An aspartate sits in a loop beside a proline, just ahead of a short, mostly hydrophobic strand that leads toward a helix. Together they form a binding site on a SnoaL-like domain-containing protein from Erysipelotrichaceae, the target of this nanobody design. All structures and binding effects here came from computation, not experiment.

The target: MDVSKVLENYVAGLNSGKADQVASLFAEECSFVDGGARLLKFPDVVASGREGVKNAFEGVFKTYSVEAKIVKLNPNSMEYDVELAGLHIPCIGAATCNKDGLITEYIVRPR

The starting nanobody: QVQLVESGGGLAQAGGSLRLSCAASGRTSSIAAVAWFRQPPGKEREFVAAGLVSSSETYYADSVKGRFTISRDNAKNTVYLQMNSLKPEDTAVYYCAASNFFMGVPAEYFDYWGQGTQVTVSS

Structure prediction before any mutation:
């Protein structure tokens, strides 16, 4: 399955600042691990399930301004840049989707 | 939806050890992080240790690093805090906490809490 459209929608969700928009891309049962903040020596952001993703992004958007831009898009991964409160985080993210096109696993690392 | 029950607290001598347990029940598949907090007498609740379910990362307060170890037994849905080289300053009520997400250590990020277990370390 080509999940590049889902990845584009994820970046659109980040730019929207709407946690529900981001969470809607995920399956009810899913795993989310964002290790991008390791670059700033902060703990990972993790979530379990769509509800966990919603809660995590509610916290992120309440706390920080977030802007994101895709640098390179592949069928199941992307290189993208995140500006978190003006701090530049170059990321690589990879998604696995179920047959309904919803994300079941999403992993982000600094690049 | 998640219930947490701590056990293993009690009285210890300085330099001694205790192991705290936190048994989880209910929708345990929804847990992304489990943490230990403590509240010393007359002080605010403070972070002790956290473990993440989907990441191998663990986090410790500086005051306990090297002395305390968080671990998990997935078959029993139980999280442990091994407390070695205990000091009188470790005297506190210890709380187990869990959440379906983790974005740092502040207590407000944790939705589920146990009732607490008293640890008293005498000199």
């Amino acid at each position: 399955m080509d999940v590049s459209k889902v990845l584009e929608n994820y970046v659109a969700g980040l730019n929207s600042g709407k946690a529900d928009q981001v969470a809607s891309l995920f399956a009810e049962e899913c795993s989310f691990v964002d290790g991008g903040a390791r670059l700033l020596k902060f703990p990972d952001v993790v979530a379990s399930g769509r509800e966990g993703v919603k809660n995590a992004f509610e916290g992120v958007f309440k706390t920080y301004s977030v802007e994101a831009k895709i640098v390179k898009l592949n069928p199941n991964s992307m290189e993208y840049d995140v500006e978190l409160a003006g701090l530049h985080i170059p990321c690589i993210g990879a998604a696995t989707c179920n047959k309904d096109g919803l994300i079941t696993e999403y992993i982000v690392r600094p690049r | 939806q998640v219930q947490l029950v701590e056990s293993g607290g009690g009285l210890a001598q300085a330099g001694g050890s205790l192991r705290l347990s936190c048994a989880a029940s209910g929708r345990t598949s929804s847990i992304a992080a489990v943490a230990w907090f403590r509240q010393p007498p007359g002080k605010e609740r403070e972070f002790v240790a956290a473990g993440l379910v989907s990441s191998s990362e663990t986090y410790y307060a500086d005051s306990v690093k090297g002395r305390f170890t968080i671990s998990r037994d997935n078959a029993k849905n139980t999280v442990y805090l091994q407390m070695n080289s205990l000091k009188p300053e470790d005297t506190a009520v210890y709380y187990c906490a869990a959440s379906n997400f983790f974005m740092g250590v502040p207590a407000e990020y944790f939705d589920y809490w146990g009732q607490g277990t008293q640890v008293t370390v005498s000199s």

Numbering runs sequentially along each chain, with no antibody scheme. In the starting model, the nanobody's CDR1 met target A47 and S48, CDR2 covered P43, D44 and V46, and CDR3 spanned the strand and helix. Each trial altered the working design, the best one so far.

Trial 1, A32S in CDR1, was a probable large impairment. The binder's A32 had rested against target A47, and with serine no reliable pose emerged. A polar hydroxyl may be a poor partner for that methyl group.

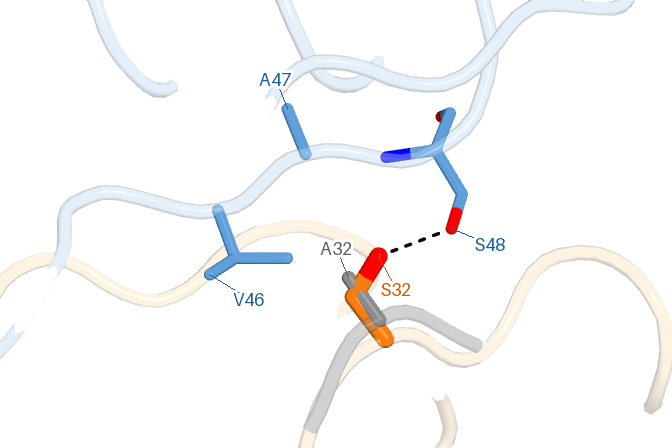
A32S near target V46, A47 and S48, with the old side chain gray, the new one orange and target residues blue. Dashes in these pictures mark polar contacts in a single prediction; the description keeps to bonds found in a majority of the models.

In trial 2, L52V+N100F, predicted affinity stood far below that of the working design. L52 in CDR2 had leaned on target V46. N100 in CDR3 had paired backbones with target S48, touched G52 and hydrogen-bonded to N55. Valine shortens the first side chain and phenylalanine strips the second of its amide, and either could explain the lack of a dependable pose.

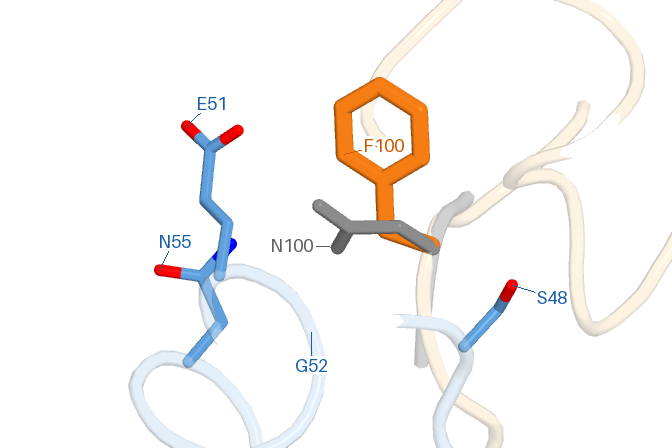
N100F near target S48, E51, G52 and N55, overlaid on the earlier pose.

Trial 3, R27F+F101L, was flagged as a steep drop in predicted affinity, and its placement was uncertain. R27 in CDR1 had made no lasting contact, whereas F101 in CDR3 had nestled among target A47, G52, N55 and A56. That made the lost ring the likelier cause.

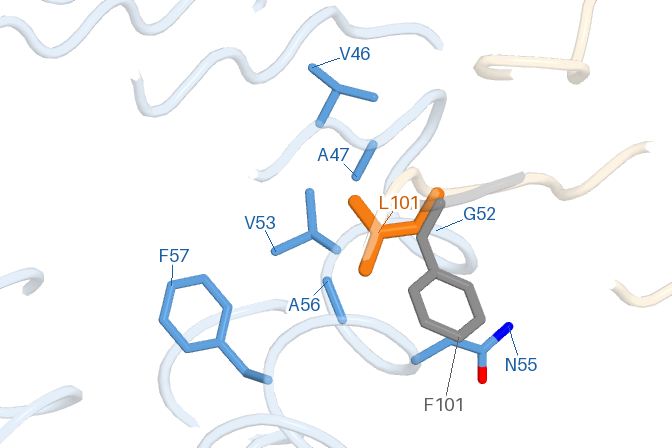
F101L near target A47, G52, N55 and A56, overlaid on the earlier pose.

When F101L was modeled alone in trial 4, the complex was strongly destabilized. Again no convincing pose formed, so this change was damaging without R27F. Leucine is hydrophobic too, but probably cannot cover the target's small alanine and glycine residues as a flat ring does.

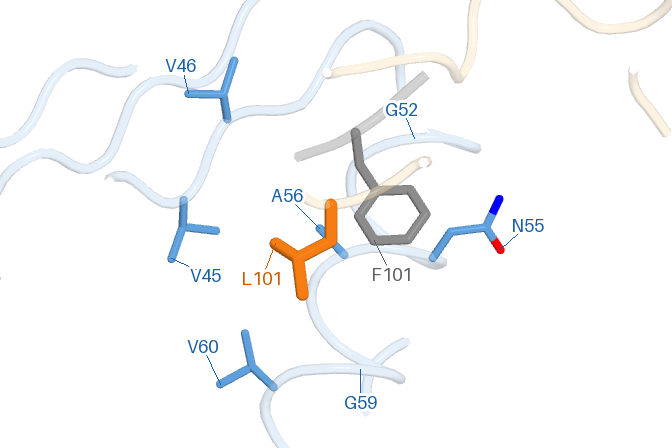
F101L near target G52, N55 and A56.

In trial 5, A32Y pushed predicted binding sharply downward. The small contact with target A47 gave way to an unresolved binding mode. With both serine and tyrosine faring badly, the spot seemed to suit something small and nonpolar.

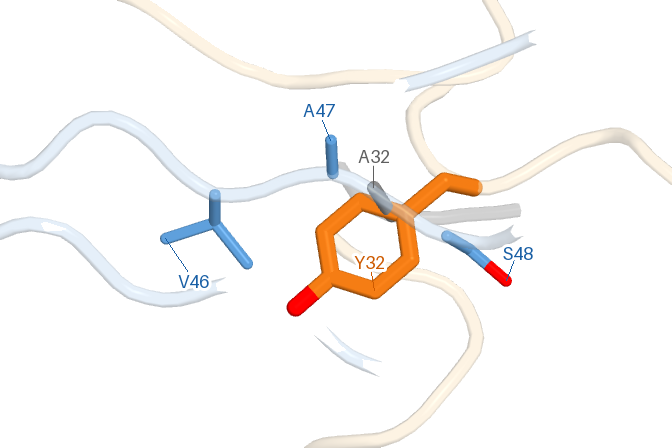
A32Y near target V46, A47 and S48.

Trial 6, S55Y+F101D, was a probable major setback, with no trustworthy pose. S55 in CDR2 had hydrogen-bonded to target D44, and tyrosine would hold its hydroxyl much farther out. Aspartate also put a charge where F101 had covered target A47 and A56. Either might have been enough.

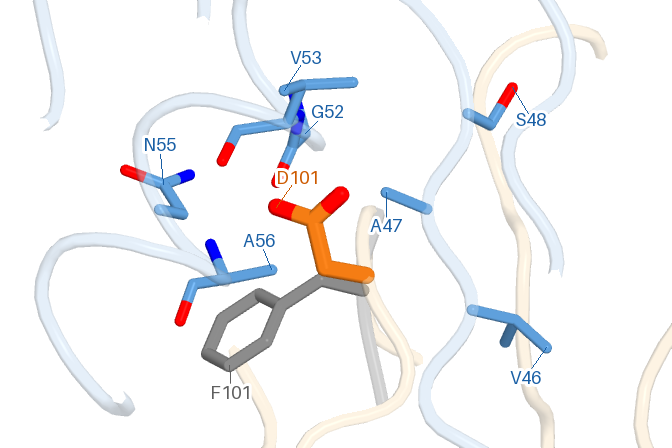
F101D near target A47, G52, N55 and A56, overlaid on the earlier pose.

After N100M+F102D in trial 7, computed affinity fell well short of the working design's, and the nanobody found no clear placement. Methionine cannot reproduce the amide hydrogen bonding of N100 with target N55. F102, also in CDR3, had lain against target P43 while pairing backbones with V46, and aspartate is a poor substitute for a ring against proline.

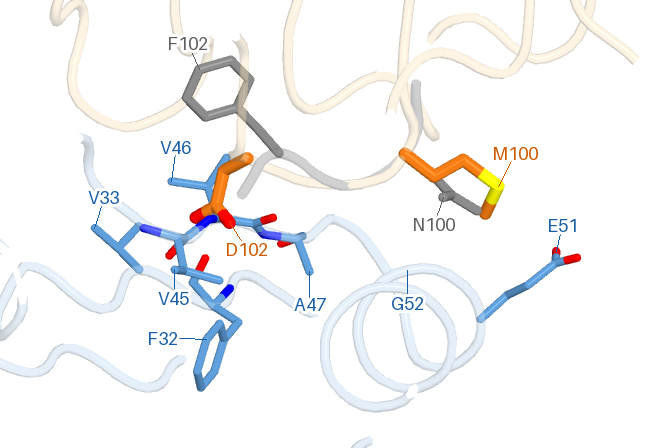
N100M+F102D near target V45, V46, A47 and G52, overlaid on the earlier pose.

Trial 8, E57S+D111A, registered a rise in predicted affinity. E57 in CDR2 had only grazed target R38 and D44, while serine hydrogen-bonded to D44. D111 in CDR3 had brushed target N55, and alanine made no persistent contact. Replacing an acid near D44 with a hydrogen-bond donor plausibly helped, though neither change was tested alone. Both entered the working design.

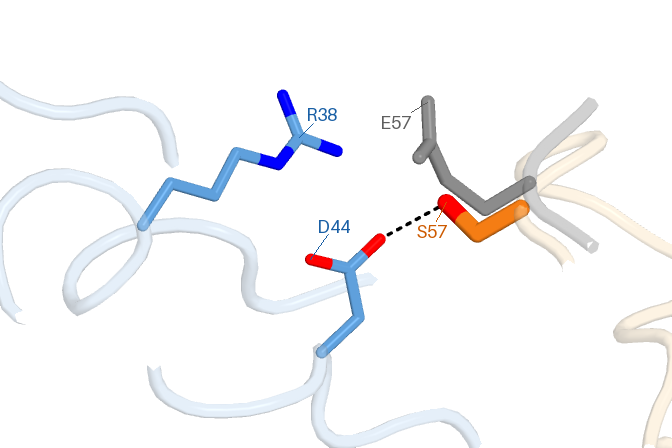
E57S near target R38 and D44.

With Y59W modeled in trial 9, the complex was destabilized. Y59 in CDR2 had pressed against target P43 and hydrogen-bonded to the backbone of D44, but tryptophan merely skimmed P43. The binder's S55 and S57 lost their bonds to D44 too, and F101 lost touch with target G52. The tyrosine appeared to help position its neighbors.

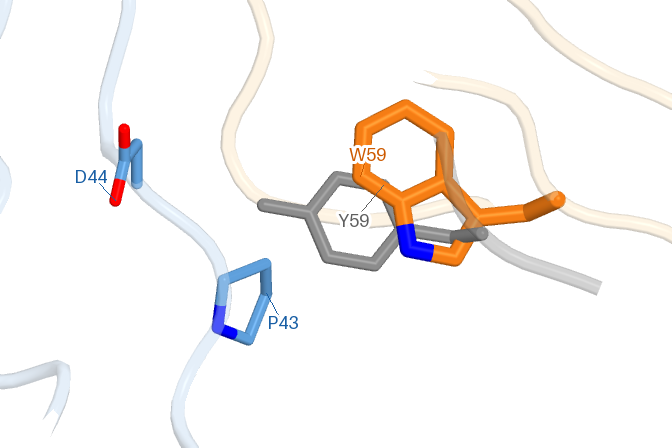
Y59W near target P43 and D44.

In trial 10, N100S+F101L drove expected binding far down and left no credible pose. Serine is polar but has less reach than the asparagine that had bonded to target N55. Since F101L had already been harmful alone, little could be concluded about the serine.

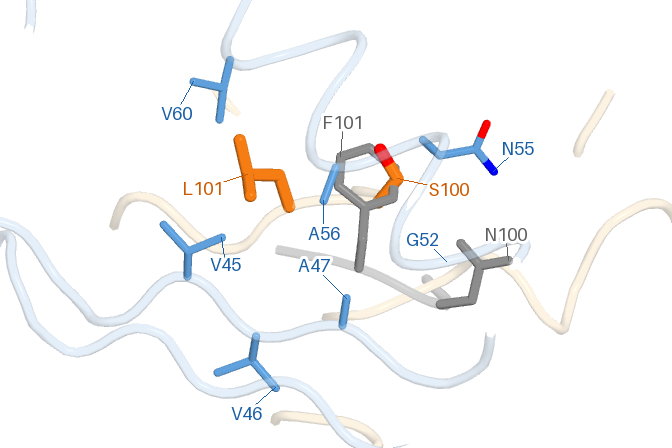
N100S+F101L near target A47, G52, N55 and A56.

Trial 11, F101Y, was a probable improvement. Tyrosine kept the ring against target A47, N55 and A56, although the G52 contact dropped away. No new hydrogen bond appeared, so the contacts did not explain the gain. Unlike leucine and aspartate, it preserved the aromatic face, and it was carried forward.

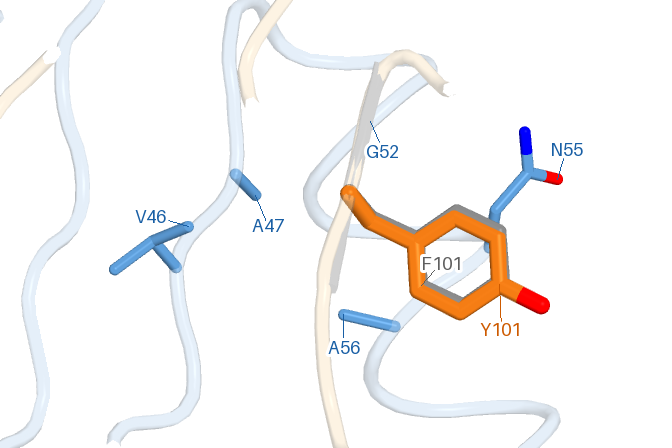
F101Y near target A47, G52, N55 and A56.

For L52I+Y59N in trial 12, predicted affinity lay far below that of the working design. The binder's L52 by now touched both target D44 and V46, and isoleucine kept only V46. Asparagine at 59 lost hold of P43 and D44. Hydrogen bonds from binder S55 and S57 to D44 vanished, along with one that S54 had formed to target S31. This echoed Y59W, though the isoleucine may have contributed.

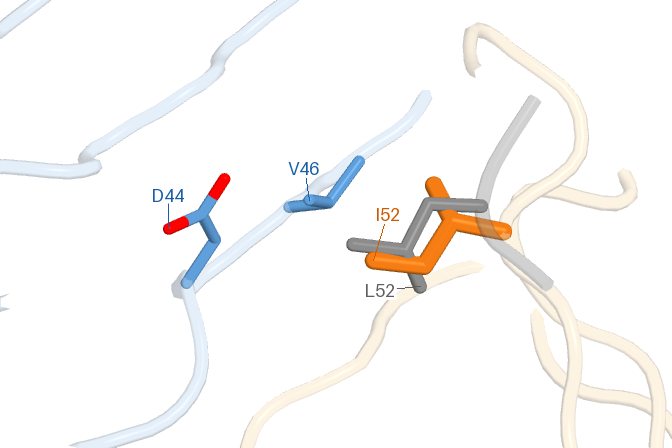
L52I near target D44 and V46.

Trial 13, N100D, showed a decline in computed affinity. Aspartate kept the same contacts with target S48, G52 and N55, so these offered no explanation. One possibility is that its negative charge sat badly near target E51.

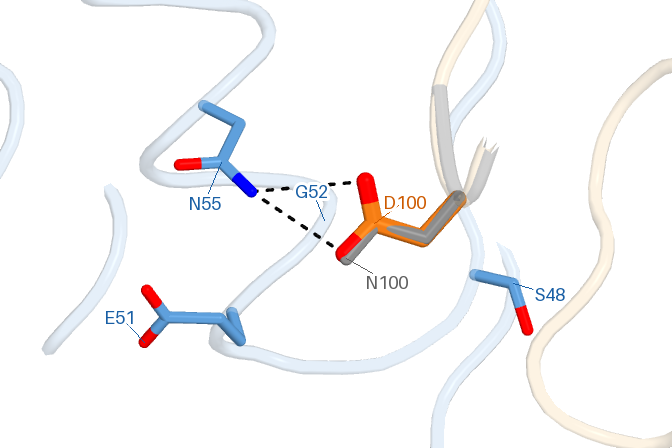
N100D near target S48, E51, G52 and N55.

Modeling F102R+M103F in trial 14 left the complex greatly destabilized, with no settled pose. Arginine put a flexible, charged chain where F102 had covered target P43. M103 in CDR3 had fitted against target V45, G59 and V60, where a rigid ring may be harder to accommodate. Their effects could not be separated.

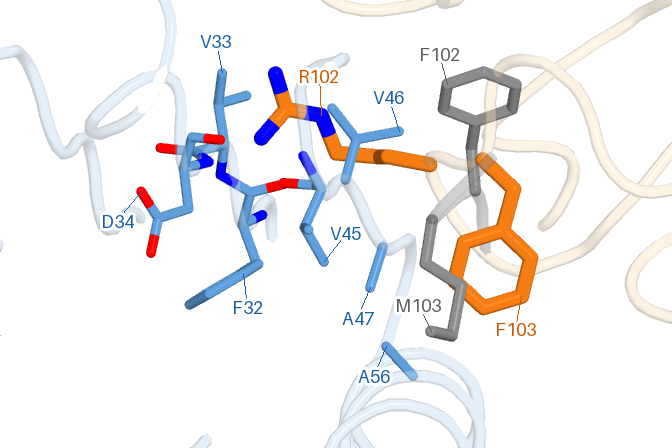
F102R+M103F near target V45, V46, A47 and A56, overlaid on the earlier pose.

In trial 15, S57Y+M103F sent predicted binding steeply downward. Tyrosine traded the serine's bond to target D44 for one to R38, and lay against both residues. F103 kept the methionine's partners and also reached target T63 and Y64. However, binder L52 and S55 lost their contacts with D44, and S54 its bond to target S31. The bulkier side chains seemed to gain contact at the expense of CDR2's fit.

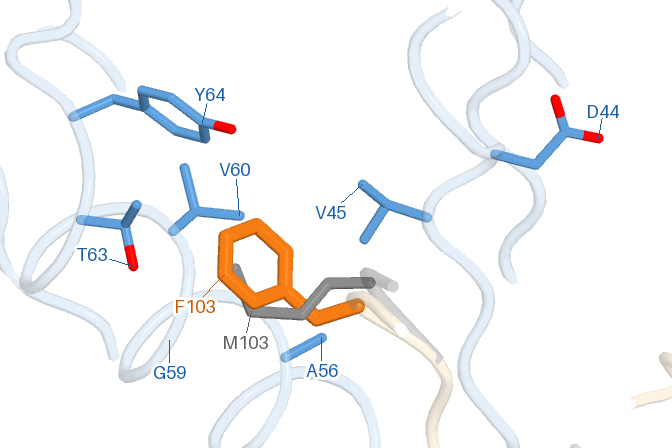
M103F near target V45, G59, V60, T63 and Y64.

Trial 16, L52I+G104R, was a probable severe loss, and no firm pose was found. L52 had touched target D44 and V46, while G104 in CDR3 had only just reached P43. Isoleucine's branching near the backbone, or a long arginine where glycine had left room, could have upset the fit.

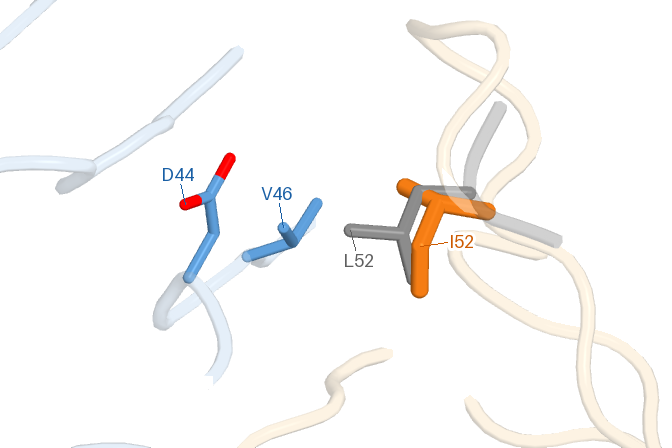
L52I near target D44 and V46.

The best design overall came from trial 11 and carried E57S+F101Y+D111A. Its predicted binding was far better than the starting nanobody's, and its interface was modeled with confidence.

The final sequence: QVQLVESGGGLAQAGGSLRLSCAASGRTSSIAAVAWFRQPPGKEREFVAAGLVSSSSTYYADSVKGRFTISRDNAKNTVYLQMNSLKPEDTAVYYCAASNYFMGVPAEYFAYWGQGTQVTVSS

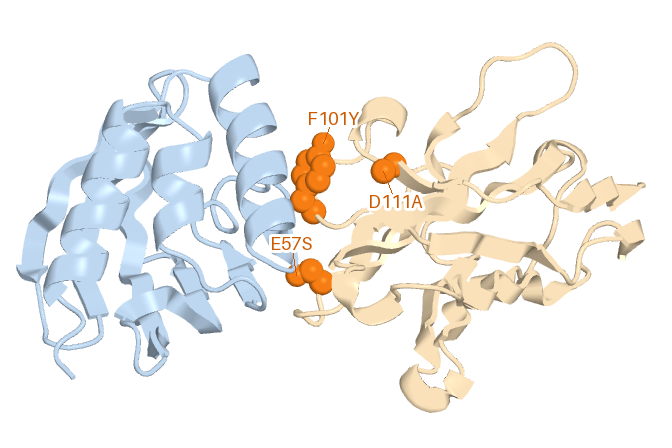
The final complex, with the target pale blue, the binder pale orange and the side chains of E57S+F101Y+D111A as orange spheres.

Against this target, the predictions favor small hydrogen-bond donors at binder positions 55 and 57 around target D44, supported by S54 at target S31. They favor tyrosine at binder 59, whose ring meets P43 while it bonds to the D44 backbone. Along the strand, they favor a small nonpolar A32 against target A47, and retain L52 against V46 and the backbone bonds from binder S29 and N100 to S48 and from F102 to V46.

In CDR3, the models prefer a neutral amide at 100 for target N55 and an aromatic ring at 101, tyrosine ahead of phenylalanine. They also keep a ring at 102 against P43 and a flexible methionine at 103 against V45, G59 and V60, although those positions, like 52, 55 and 57, were only changed in pairs. The predictions argue against an acid at 100, losing the ring at 101, polarity or bulk at 32, and larger side chains that disturb the hydrogen bonds around target D44.